Q: The target is the addiction module antidote protein from Moraxella.

Target sequence: MKVSELKKFDPVDYMQSHEDIELFLEMAMTNGGGVEHIKQAFLVAEKARAKLDKENNEISLNDLIASAIAKVMTNQKSVQFG

Starting minibinder: MENLTLEELKILLNLIMDTIIMMVARELVKKGKPGITNLTLKEIYEIHGPKGDVLRLAKEAEAIEKEIKEIENQ

Co-folded model of the target and the binder:
Amino acid sequence: MKVSELKKFDPVDYMQSHEDIELFLEMAMTNGGGVEHIKQAFLVAEKARAKLDKENNEISLNDLIASAIAKVMTNQKSVQFG
Amino acid sequence: MENLTLEELKILLNLIMDTIIMMVARELVKKGKPGITNLTLKEIYEIHGPKGDVLRLAKEAEAIEKEIKEIENQ
């Protein structure tokens, strides 16, 4: 059971493209919320990828994660939360 | 409905913030500003104004943050 499902909040509903998924993962990795936060972010990202690709898996979750990691390493201090 | 634990609330807050910032960053990219600036919830409100999904999610984030502080402080 994902925590987001308990509050009727589902990040998947806000993701319109593979770029959105990459941005979401970049923010999650930058946020620094810990291992369980990152695990939940990956589960959300896979759900979003599957929804967008439906029966066509042109971009894998591994590719999205790799792209997000590269951006985090390059833009590590671009986002701060108060 | 069962109450979320403190850990679950913190994870939920982080996921909501990730989503808000993703939506803001997506709009900045569309406007030709591909970099993401250092933004707080207050700054997001000031830049984009209280609109639709961003406003609603920001209000949920504030409610969750308040709940976390109440659990931690009394």

A: All structures and binding outcomes here come from computation, not experiment.

Q: What does T37L do? The binder's loop residue Thr37 has no steady target contact.

A: Computed binding stays about level, so the start remains the running best. Leu37 meets target Thr30, but binder Ala25 leaves target Leu23, perhaps an even trade.

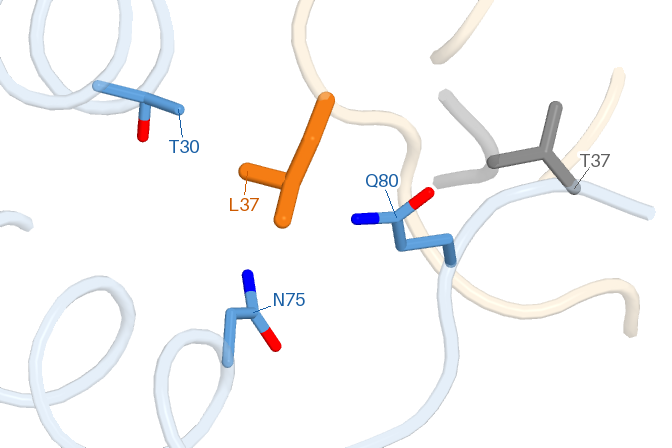
T37L near target Thr30, Asn75 and Gln80, with the old binder overlaid on the new pose (old side chain gray, new orange, target blue). Throughout, dashed lines are the polar contacts of just the one model drawn; the discussion ignores those that don't recur across predictions.

Q: And N14M, in helix 1, where Asn14 rests against target Asn31 and His37?

A: Little changes in predicted binding. Methionine keeps both partners and reaches target Gly33, apparently to no advantage.

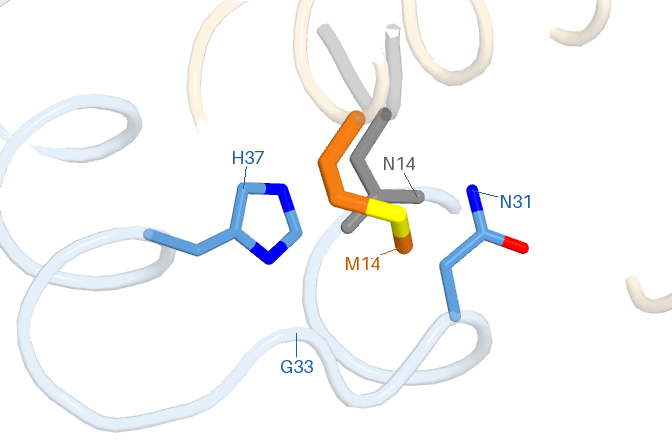
N14M beside target Asn31, Gly33 and His37.

Q: Leu57, in binder helix 3, lies against target Phe9 and Tyr14. How does L57Y fare?

A: Computed binding goes down. Tyrosine retains both contacts and hydrogen-bonds to Tyr14, but its larger, more polar ring may suit this aromatic patch less well.

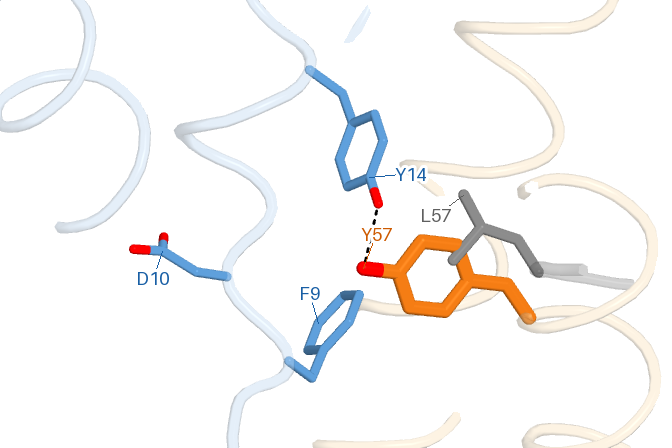
L57Y with target Phe9, Asp10 and Tyr14.

Q: What about N38S? This loop asparagine grazes target Ser78, Val79 and Gln80.

A: The prediction is essentially unchanged. Serine brushes target Asn31 instead, and binder Ala25 loses target Leu23. Neither light loop contact seems to contribute much.

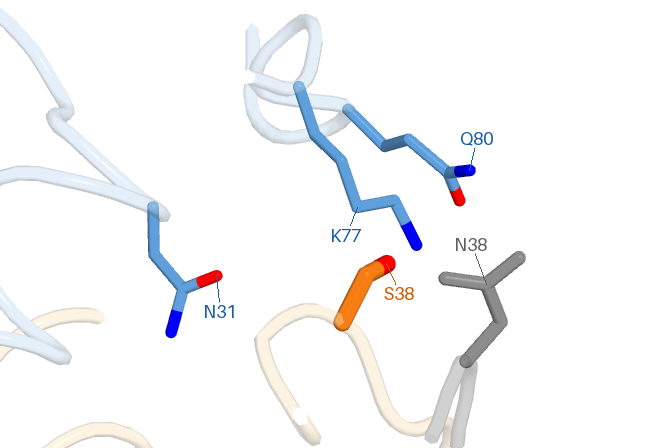
N38S near target Asn31, Lys77 and Gln80, with the old binder overlaid on the new pose.

Q: L12F enlarges a helix 1 residue touching target Lys7 and Phe9. What happens?

A: Computed binding holds steady. The ring keeps Phe9 and trades Lys7 for target Leu6, while binder Ile36 picks up target Phe81. Leucine probably covers this surface adequately already.

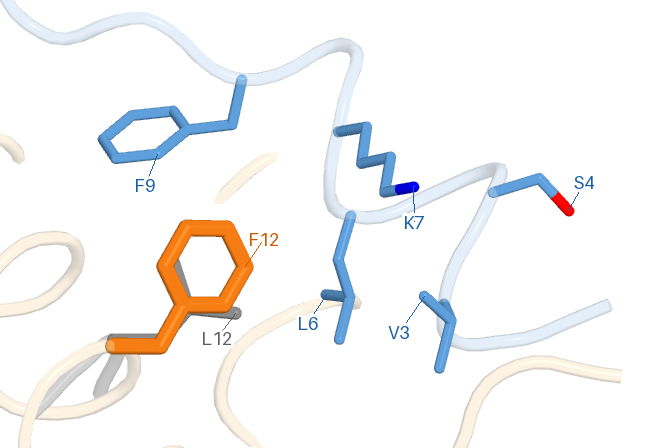
L12F among target Leu6, Lys7 and Phe9.

Q: And G35V, at a loop glycine with no lasting target contact?

A: That is a predicted gain, and this candidate becomes the running best. Valine only skims target Met27, which hardly explains the result. It may help by restricting a flexible loop.

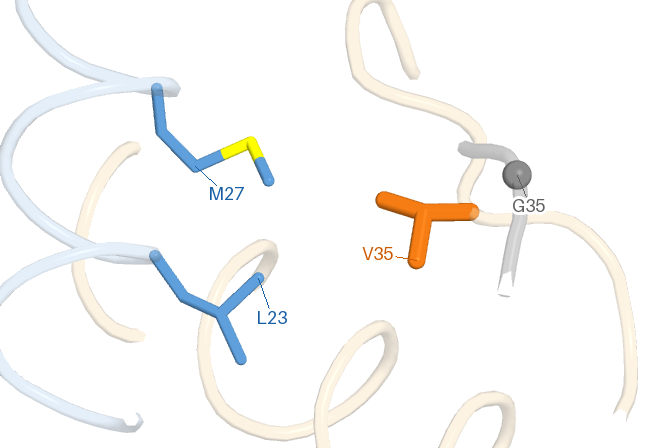
G35V near target Leu23 and Met27, with the old binder overlaid on the new pose.

Q: With Val35 carried forward, what does I11L do? Ile11, in helix 1, contacts target Glu36, His37 and Gln40.

A: There is no clear predicted gain or loss, so isoleucine stays. Leucine holds His37 and Gln40 but not Glu36, suggesting that contact is dispensable.

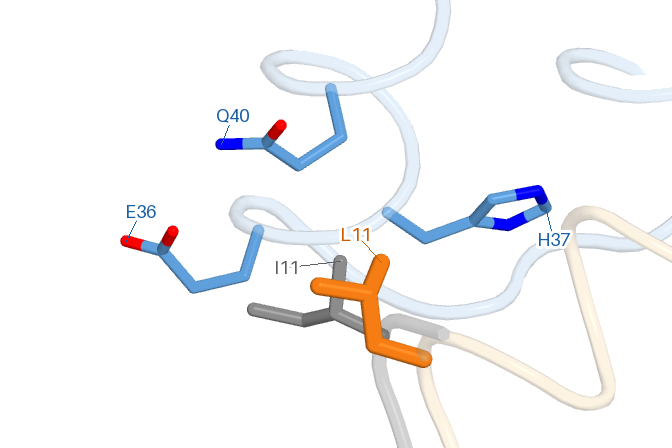
I11L facing target Glu36, His37 and Gln40.

Q: Glu60, in binder helix 3, just reaches target Lys7. How about E60L?

A: The predicted loss is large. This candidate cannot be placed reliably on the target, so its contacts are unknown. Removing a negative charge near the lysine might matter, but so faint a contact leaves the size of the loss unexplained.

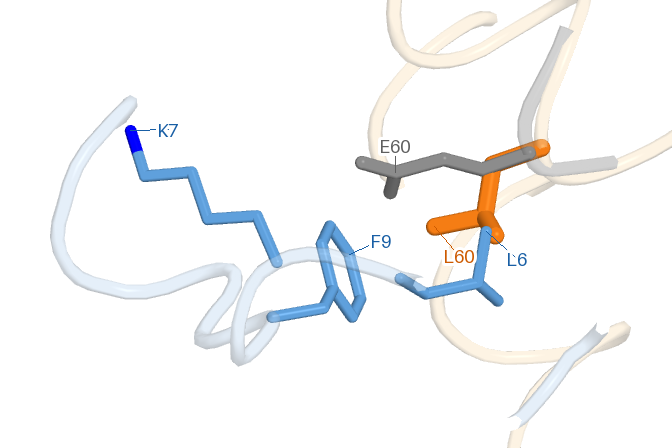
E60L near target Leu6, Lys7 and Phe9, with the variant overlaid on the earlier design's pose.

Q: What comes of I47N, in helix 2, where isoleucine has no consistent target partner?

A: Computed binding goes up, making G35V/I47N the running best. Asparagine has no such partner either, so the contacts do not explain the gain.

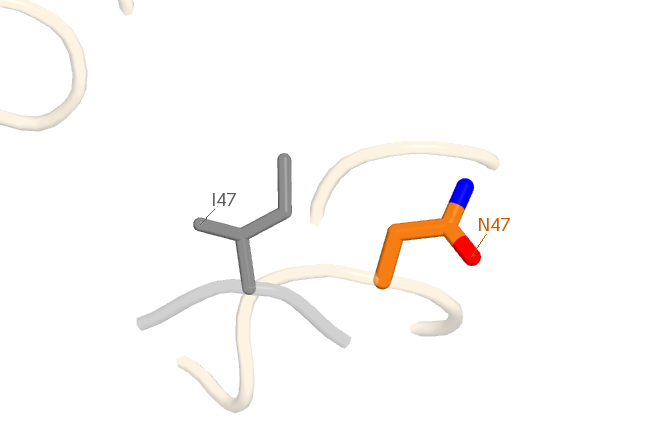
I47N, with no target residue near enough to draw.

Q: Leu15, in binder helix 1, sits against target His37, Gln40 and Ala41. What about L15Q?

A: It brings a predicted loss. Glutamine only brushes target Phe9, Pro11, Phe24, His37, Gln40 and Val44. Binder Ile11 and Thr37 also lose contacts, though binder Asp18 gains a hydrogen bond to target Asn31. A polar amide probably fits poorly in these largely nonpolar surroundings.

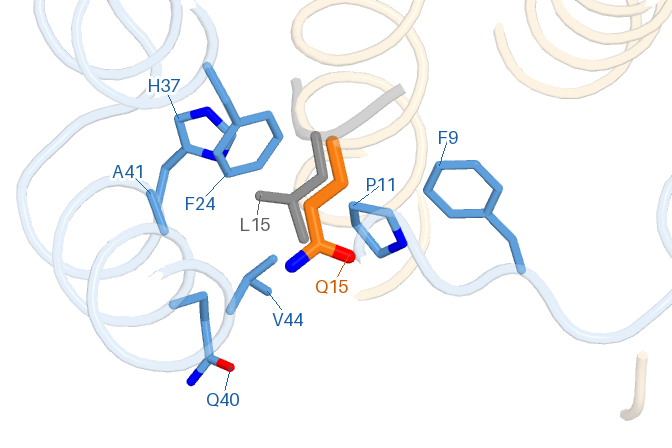
L15Q amid target Phe9, Phe24, His37, Gln40 and Ala41.

Q: And R26L? Arg26, in helix 1, forms a salt bridge with target Asp20 and a hydrogen bond to the backbone of target Tyr14.

A: Computed binding drops. Leucine rests on target Leu23 but can make neither polar interaction. That likely outweighs gains elsewhere, such as binder Met22 reaching target Met15.

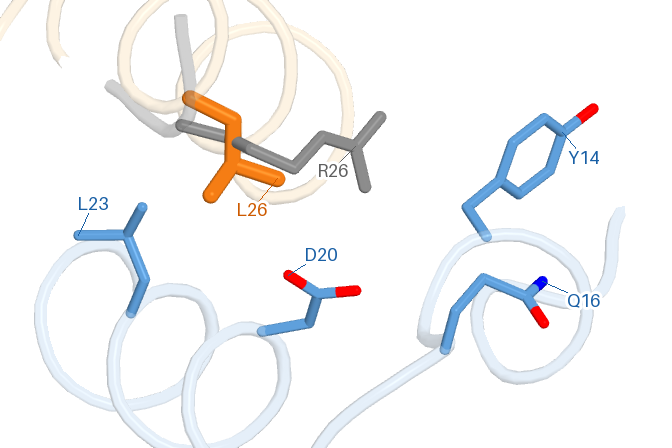
R26L with target Tyr14, Asp20 and Leu23.

Q: E43R reverses a charge in helix 2, at a position lacking steady target contact. What follows?

A: A predicted loss. Arginine finds no regular partner either, while binder Met22 gains target Met15 and binder Thr37 loses target Glu26. These shifts offer no clear cause.

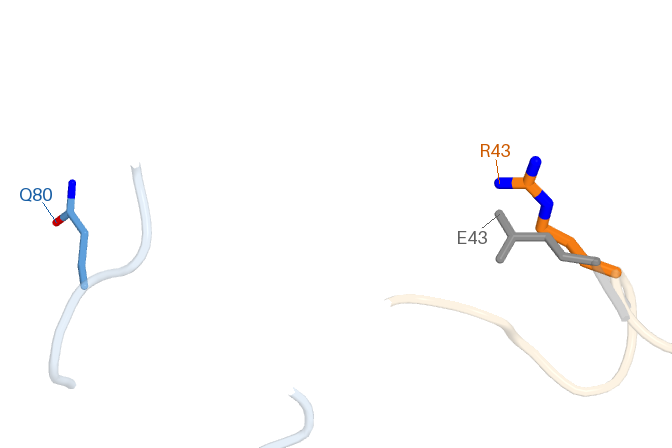
E43R near target Gln80.

Q: In the running best, loop residue Asn38 lightly touches target Asn31. What does N38G do?

A: It leaves computed binding about the same and is not kept. Glycine grazes target Thr30, and binder Asn14 and Asp18 gain hydrogen bonds to target Asn31. As with serine, the asparagine side chain appears expendable in this setting.

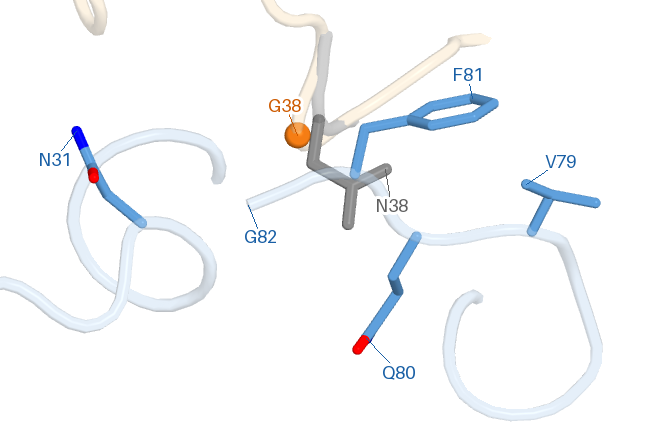
N38G with target Asn31, Val79, Gln80 and Phe81.

Q: How does I21N fare, where Ile21 in helix 1 leans on target Met27?

A: Computed binding rises, and the running best is now I21N/G35V/I47N. Asn21 still contacts Met27. Binder Asn14 and Asp18 engage target Asn31, and binder Asn38 hydrogen-bonds to the backbone of target Thr30, which binder Thr37 releases. The benefit may come from this rearranged polar network.

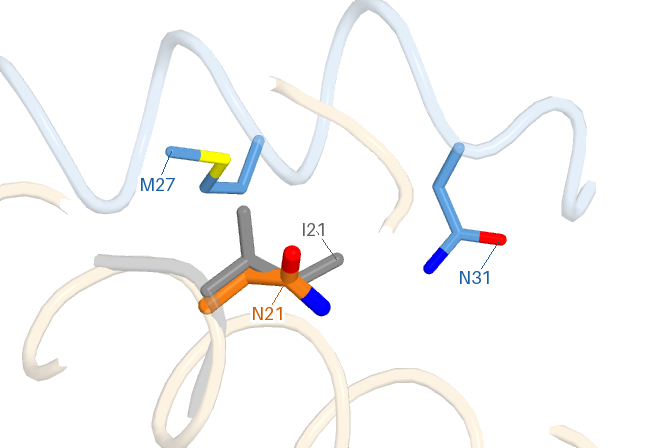
I21N beside target Met27 and Asn31.

Q: Thr19, also in binder helix 1, touches target Phe9 and Tyr14. What about T19F?

A: The result is a predicted loss. The ring reaches target Phe9, Pro11, Met15, Phe24 and Val44 but gives up Tyr14, and binder Asn38 loses its hydrogen bond to the backbone of target Asn31. The added bulk may shift how the helix sits.

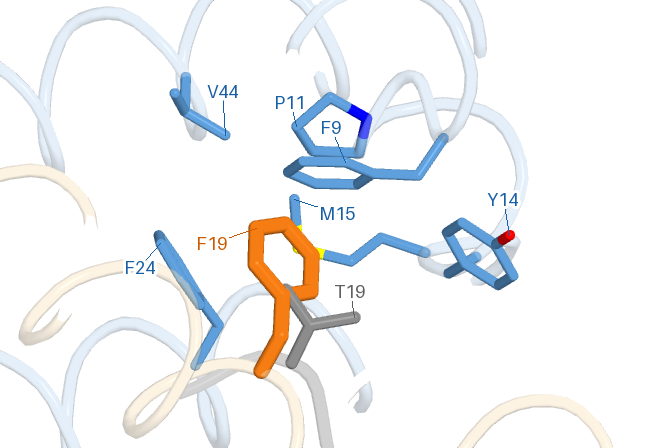
T19F among target Phe9, Pro11, Tyr14, Met15, Phe24 and Val44.

Q: And N3K, in the binder's N-terminal loop, where asparagine makes no stable target contact?

A: Predicted binding hardly moves. Lysine is likewise unengaged, which may explain why, although binder Asn38 loses its bond to the backbone of target Asn31 here too.

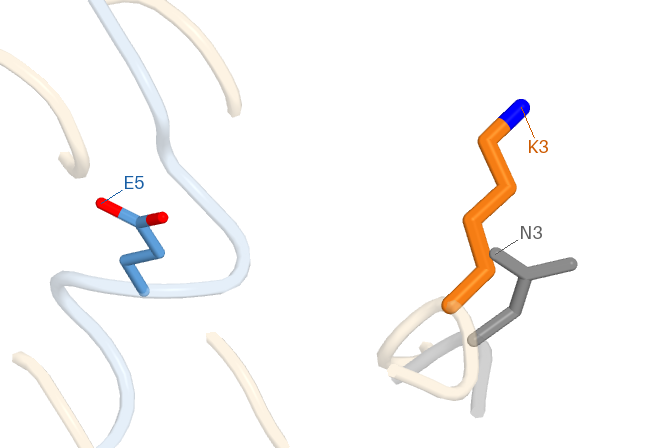
N3K near target Glu5.

Q: Ala25, in binder helix 1, meets target Leu23. What is the effect of A25G?

A: Computed binding is much the same, so alanine stays. Glycine scarcely reaches Leu23, but binder Val35 now contacts it and binder Thr37 meets target Thr30, possibly compensating for the missing methyl group.

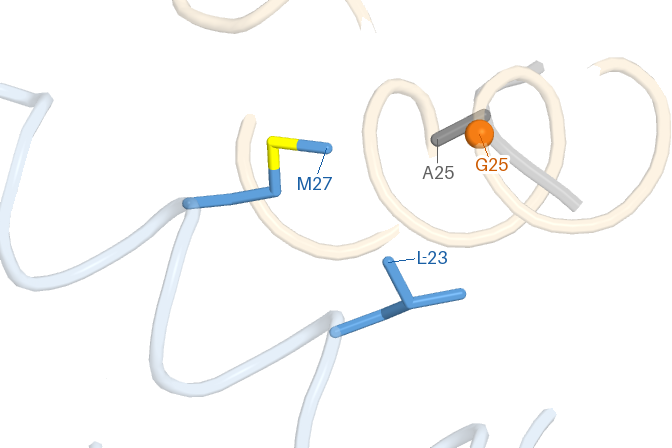
A25G beside target Leu23 and Met27.

Q: Which candidate is best overall?

A: The one with the replacements I21N/G35V/I47N. It shows a large predicted gain over the start, and its interface is modelled with confidence.

Its sequence: MENLTLEELKILLNLIMDTINMMVARELVKKGKPVITNLTLKEIYENHGPKGDVLRLAKEAEAIEKEIKEIENQ

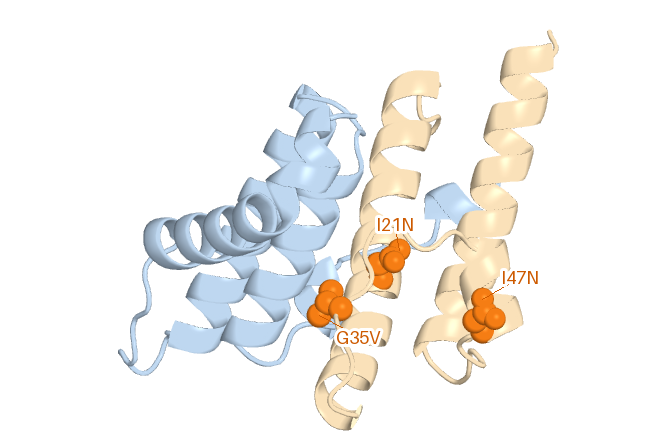
The whole final complex, with the target pale blue, the binder pale orange and the side chains that differ from the start as orange spheres.

Q: What does this target want from a binder?

A: The predictions favor an interface carried by helix 1 and supported by helix 3. Binder Leu12, Ile16, Thr19, Met23 and Leu57 cover target Phe9 and Tyr14, while binder Met22 extends to target Leu23 and Phe24. Within the binder, position 15 prefers nonpolar leucine to glutamine, 19 compact threonine to phenylalanine, and 57 leucine to tyrosine.

Polar anchors frame this packing: binder Asp18 bonds to target Asn31 and His37, binder Arg26 to target Asp20 and the Tyr14 backbone, and binder Arg56 to target Tyr14. The predictions also favor asparagine at binder positions 21 and 47 and valine at 35, perhaps through indirect effects. Positions 3, 11, 12, 14, 25, 37 and 38 tolerate the replacements tried.

For computed binding, the things to avoid are aromatic bulk at binder positions 19 and 57, a polar amide at 15, and removing or reversing the charges of Arg26, Glu43 and Glu60, even though the two glutamates make little or no direct contact.